Q: The target is a carboxymuconolactone decarboxylase family protein from Actinomycetes: MSDERRKRGMETMGRVYAWGTVPDLPGDYFDITASHLFGDIWNREGLSVRDRRLLLFGAIAALGEASVLPVQIDAALANDELSADQLREIAIFLTHYIGWPRGAAFNNLVEARISSHKGSGTQQEFPGPKS

The starting nanobody is: QVQLQESGGGLVQAGGSLRLSCAASGRTDILGTMGWFRQAPGKEREFVTAINLIFGFTNYADSVKGRFTISRDNAKNTAYLQMNSLKPEDTAVYYCAGRPSFSVDMNEEYLYWGQGTQVTVSS

All structures and binding changes discussed here are computational predictions rather than observations.

With each chain numbered sequentially, what does the first step, D105E+Y112T in the binder, do?

A: It is expected to make little difference, so the starting sequence remains the working design. In CDR3, the longer E105 keeps the hydrogen bond that aspartate makes to the backbone of target T21. The small T112 gives up most of tyrosine's contact with target Q124, and binder V2 loses its backbone hydrogen bond there, while binder F55 gains contact with target V68.

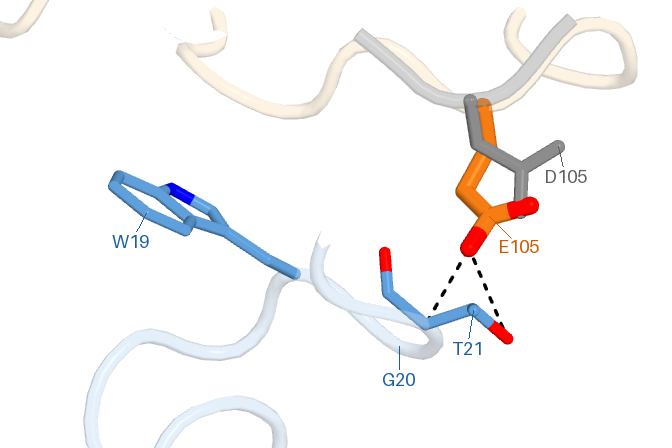
D105E is shown beside target W19, G20 and T21, with the old side chain gray, the new one orange and target residues blue. Throughout, dashed lines are the polar contacts of just the one model drawn; the text counts only contacts that most of the models share.

Q: What about I54E+D105K?

A: That pair is expected to hurt badly and is dropped. The variant cannot be placed reliably on the target. Beforehand, I54 in CDR2 rests against target V68 and V71, and D105 bonds to target T21. Putting a charge against two valines could be costly, as could reversing the charge at 105, but the effects cannot be separated.

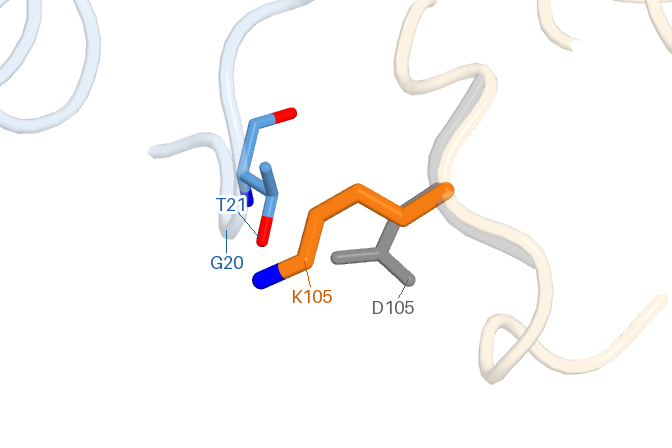
D105K is laid onto the earlier design's pose, near target G20 and T21.

Q: How does I30T+I54T fare?

A: It comes out about level by the score, and the working design stays. In CDR1, residue 30 bonds to target R113 through its backbone, which threonine does just as isoleucine does. T54 still touches target V68 and V71, plausibly because it keeps a branched shape and a methyl group.

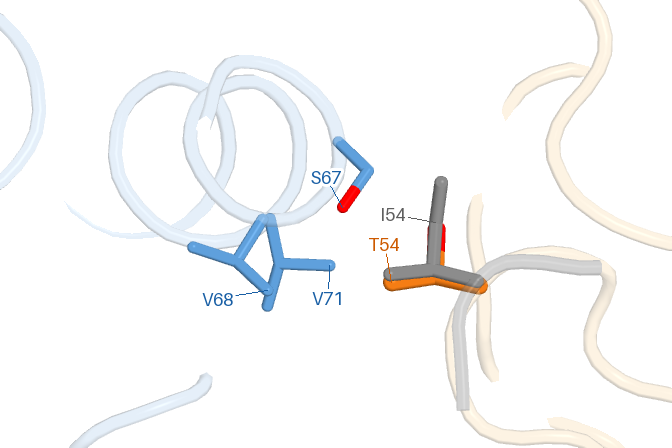
I54T appears with target S67, V68 and V71.

Q: And the single swap S103K?

A: No real change is expected, so serine stays. Both side chains at this CDR3 position lie against target W19, and lysine's added length and positive charge find no new partner.

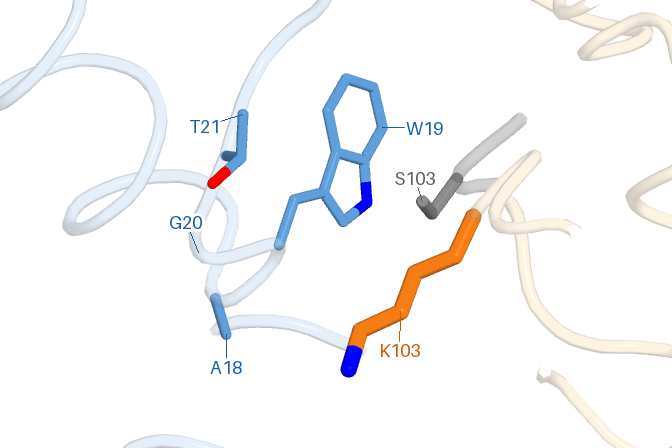
S103K is shown near target A18, W19, G20 and T21.

Q: What happens with P100N?

A: This swap is expected to help, and it enters the working design. N100 in CDR3 retains the backbone hydrogen bond to target R113 and adds contact with S116 on the same helix. Binder F55 also picks up target V68. Replacing proline's rigid ring with a polar amide may let the loop settle more closely against the helix.

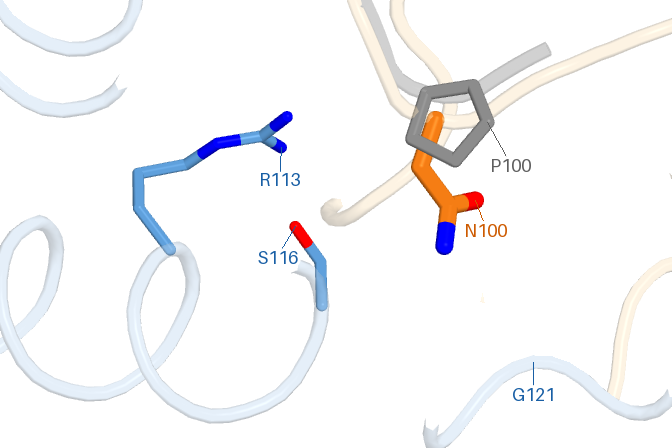
P100N is drawn with target R113, S116 and G121.

Q: With N100 in place, what does Y110F do?

A: It is about even by the score and is not adopted. This CDR3 residue bonds to target Q123 through its backbone, so removing the ring's hydroxyl leaves that link intact.

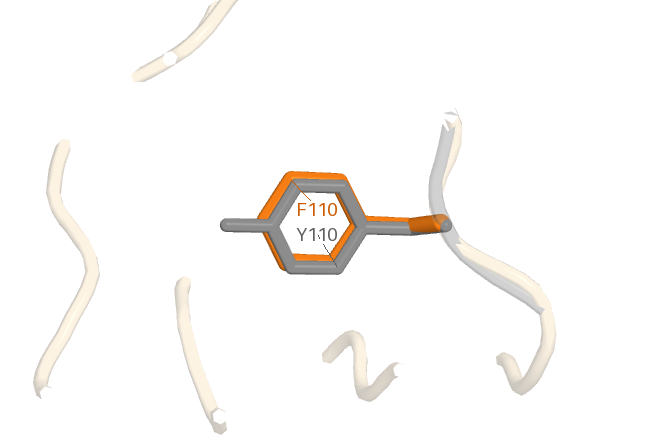
Y110F is shown with no target residue close enough to be drawn.

Q: How about N100G+F102L?

A: The variant is far inferior by the score and is discarded, with no dependable bound arrangement to inspect. In the working design, N100 touches target S116, while F102 in CDR3 sits among target W19, P70, V71, D74 and R113. Leucine may fill that site poorly, and glycine may loosen the loop; either or both could be responsible.

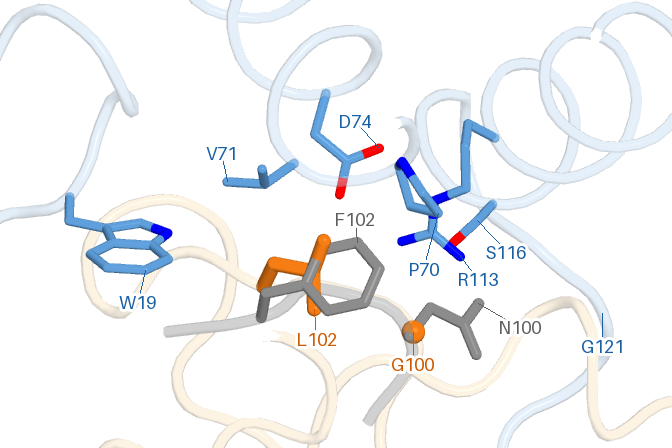
N100G+F102L appears with target W19, P70, V71, D74, R113, S116 and G121.

Q: What comes of I30Y+F55R?

A: These swaps are expected to hurt a great deal, and neither is kept. Before them, I30 contacts target R113 and S116, and F55 in CDR2 covers target V68 and V71. The new contacts are too uncertain to describe. Charged arginine seems a poor match for those valines, though the bulkier tyrosine may also contribute.

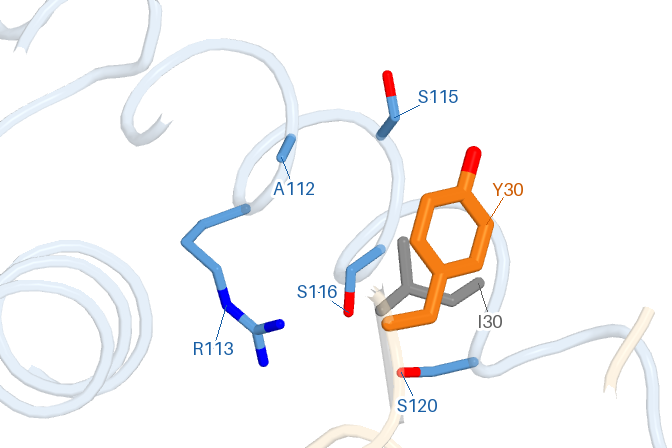
I30Y is shown beside target A112, R113, S115, S116 and S120.

Q: And F57L?

A: The expected effect is neutral, and phenylalanine stays. Leucine at this CDR2 position meets the same target residues, W19 and L25, suggesting that a nonpolar side chain suffices without a ring. Framework Q39 of the binder loses its hydrogen bond to the backbone of target P129, at no evident net cost.

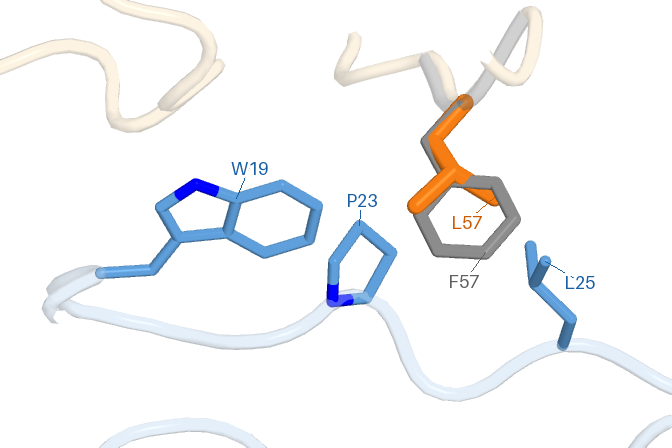
F57L is drawn with target W19, P23 and L25.

Q: What does L111A change?

A: Very little by the score, so the working design is unchanged. This CDR3 residue pairs backbone to backbone with target Q124, which needs no large side chain. Alanine preserves that bond and also touches target Q123, while binder Q1 gains contact with target T122.

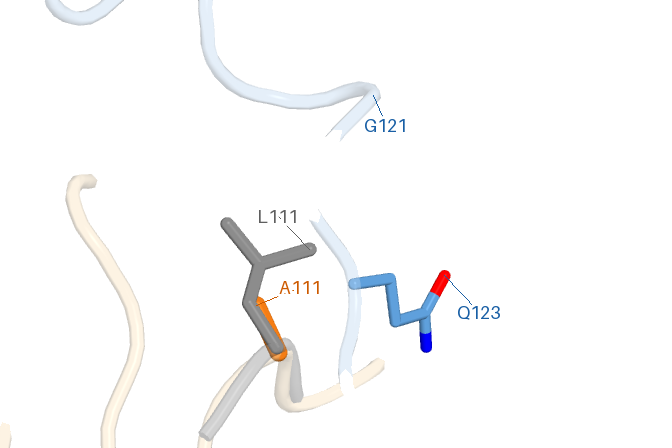
L111A appears near target G121 and Q123.

Q: How does the step F102W+V104L turn out?

A: It is inferior by the score and is set aside. W102 adds a hydrogen bond to target D74 but loses phenylalanine's contact with target R113. L104 reaches target P23, which valine only grazes. Target W19 gains contact with binder N52 and loses it with binder S103. The larger side chains may shift CDR3 unfavorably despite the new contacts, but neither can be blamed alone.

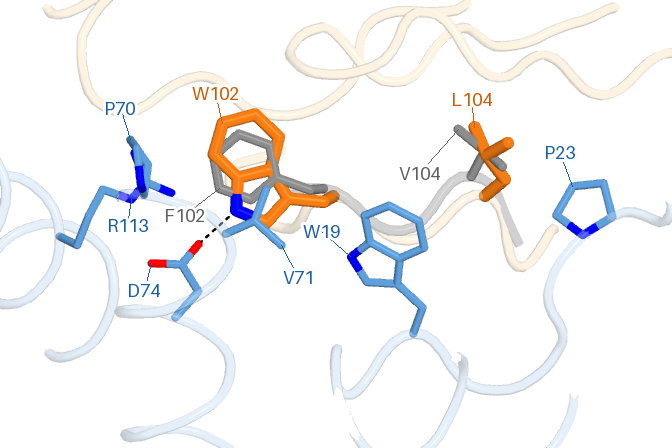
F102W+V104L is shown among target W19, P23, P70, V71, D74 and R113.

Q: What about S103I+Y110L?

A: Together they are expected to hurt, so both are left out. I103 touches target W19 as serine does. L110 rests against target Q123 but lacks the backbone hydrogen bond that Y110 makes, and binder I54 loses contact with target V68. An aromatic ring at 110 might help position the backbone, although the branched isoleucine could also disturb the loop.

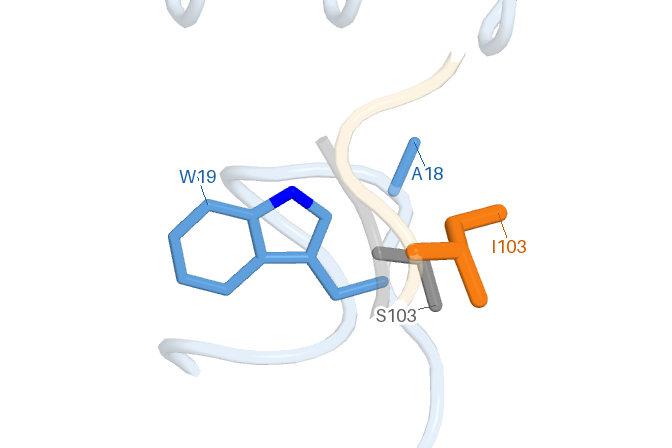
S103I is drawn beside target A18 and W19.

Q: And S103D+Y110F?

A: This pair is superior by the score, and both swaps join the working design. D103 keeps the contact with target W19 and adds hydrogen bonds to the backbone of target G20 and T21. Binder V104 and D105 also gain contacts on that loop, while F110 retains the backbone bond to target Q123. Since Y110F alone is neutral on the same working design, the gain points to S103D. Its short carboxylate probably suits the loop's backbone NH groups.

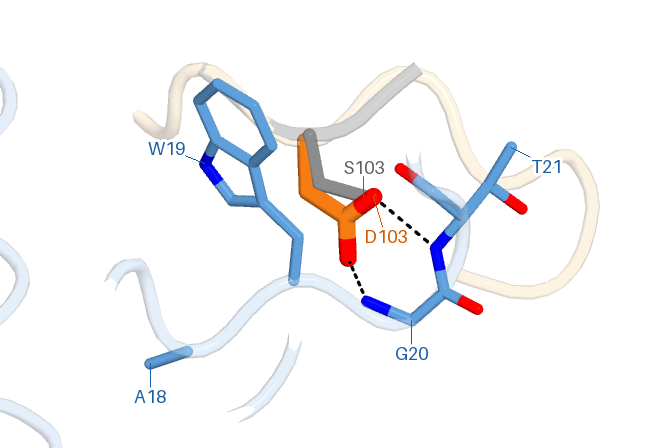
S103D appears with target A18, W19, G20 and T21.

Q: From there, what does F55V+D103N do?

A: It is expected to hurt and is not carried forward. F55 spans target W19, V68 and V71, whereas valine merely brushes W19. N103 still touches target W19 but loses the bonds to G20 and T21, and binder V104 and D105 lose contacts on that loop too. Both the reduced nonpolar surface and the replacement of a carboxylate with a neutral amide are plausible causes.

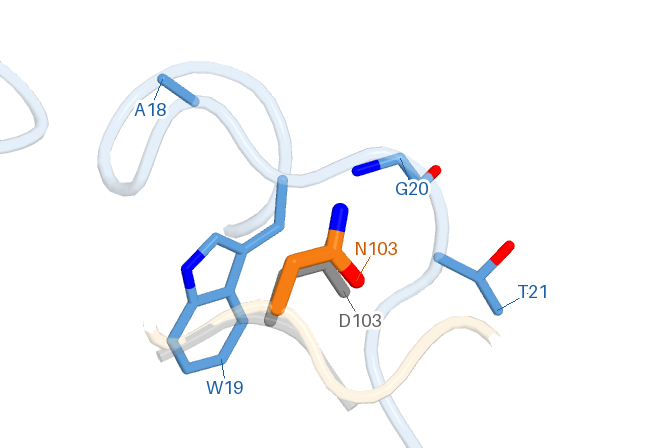
D103N is shown near target A18, W19, G20 and T21.

Q: How does D29F+Y112Q compare?

A: By the score it is far inferior, and the working design stands. No trustworthy placement emerges for the variant. D29 in CDR1 only skims target A112 and R113, while Y112 lies against target Q124 and tolerates threonine in the first step. Those contacts do not explain so large a drop.

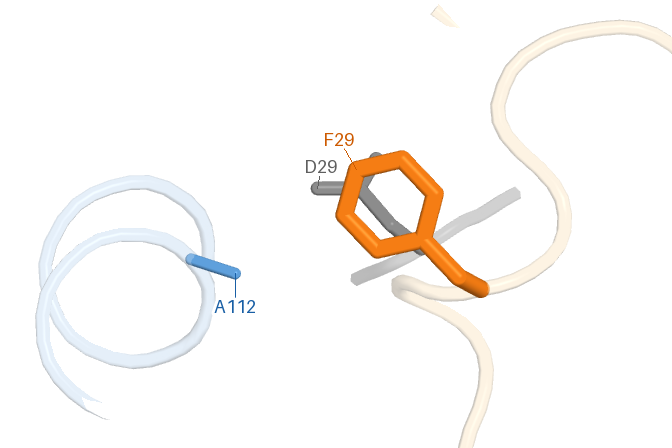
D29F is drawn beside target A112.

Q: What happens with I30F+E108K?

A: The combination is expected to help, and both swaps pass into the working design. F30 keeps the backbone bond to target R113 and the contact with S116, and extends to S115. In CDR3, E108 has no steady partner, whereas K108 hydrogen-bonds to the backbone of target A18. Binder D29 also gains a backbone bond to target R113. A broader ring on the helix and a long donor reaching a carbonyl could each contribute, but this step isolates neither.

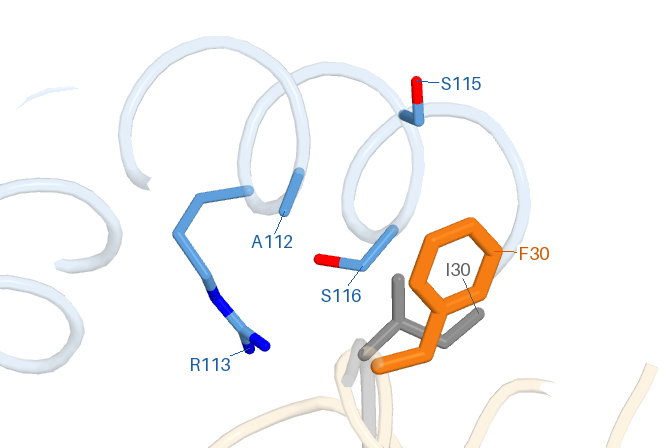
I30F appears with target A112, R113, S115 and S116.

Q: And D29L+F102Y?

A: That variant is inferior by the score, so neither swap is taken. L29 keeps the backbone bond to target R113, and Y102 touches the same target residues as phenylalanine, so the contacts offer no clear explanation. Burying a hydroxyl or removing aspartate's charge might carry a cost.

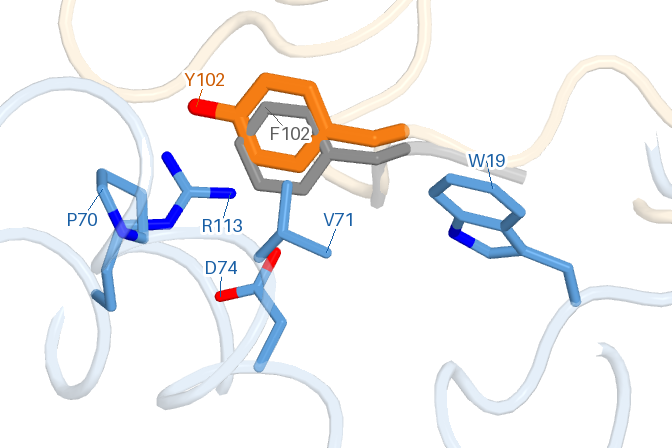
F102Y is shown among target W19, P70, V71, D74 and R113.

Q: Which design comes out best overall?

A: The one carrying I30F+P100N+S103D+E108K+Y110F. It is far superior to the start by the score, and its interface is predicted with moderate confidence. Its sequence is: QVQLQESGGGLVQAGGSLRLSCAASGRTDFLGTMGWFRQAPGKEREFVTAINLIFGFTNYADSVKGRFTISRDNAKNTAYLQMNSLKPEDTAVYYCAGRNSFDVDMNKEFLYWGQGTQVTVSS

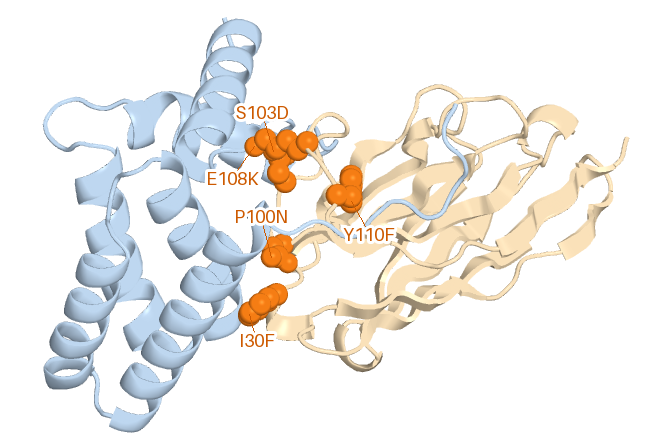
The whole final complex is shown with the target pale blue, the binder pale orange and the side chains that differ from the start as orange spheres.

Q: What does this target want from a binder?

A: The predictions favor nonpolar cover for target W19, V68 and V71, with phenylalanine at binder positions 55 and 102. Nearby, binder position 57 accepts leucine and 54 accepts threonine.

Around that patch, they favor polar side chains that reach the target's backbone: aspartate at binder 103 for target G20 and T21, an acidic residue at 105, and asparagine at 100 for target S116. Binder F30 on the helix and K108 near target A18 are favored as a pair.

The target's tail is held by backbone bonds from binder 110, 111 and 113, and by binder framework Q39, R45, Y95 and W113 around target F126, though those framework residues are never varied. Either tyrosine or phenylalanine serves at binder 110, and 111 can be small.

The predictions argue against charges at binder 54 and 55, shrinking 55, replacing F102, glycine at 100, lysine at 105, leucine at 110, isoleucine or asparagine at 103, and bulky nonpolar residues at 29. Each of these warnings comes from paired swaps, so it remains tentative for any single position.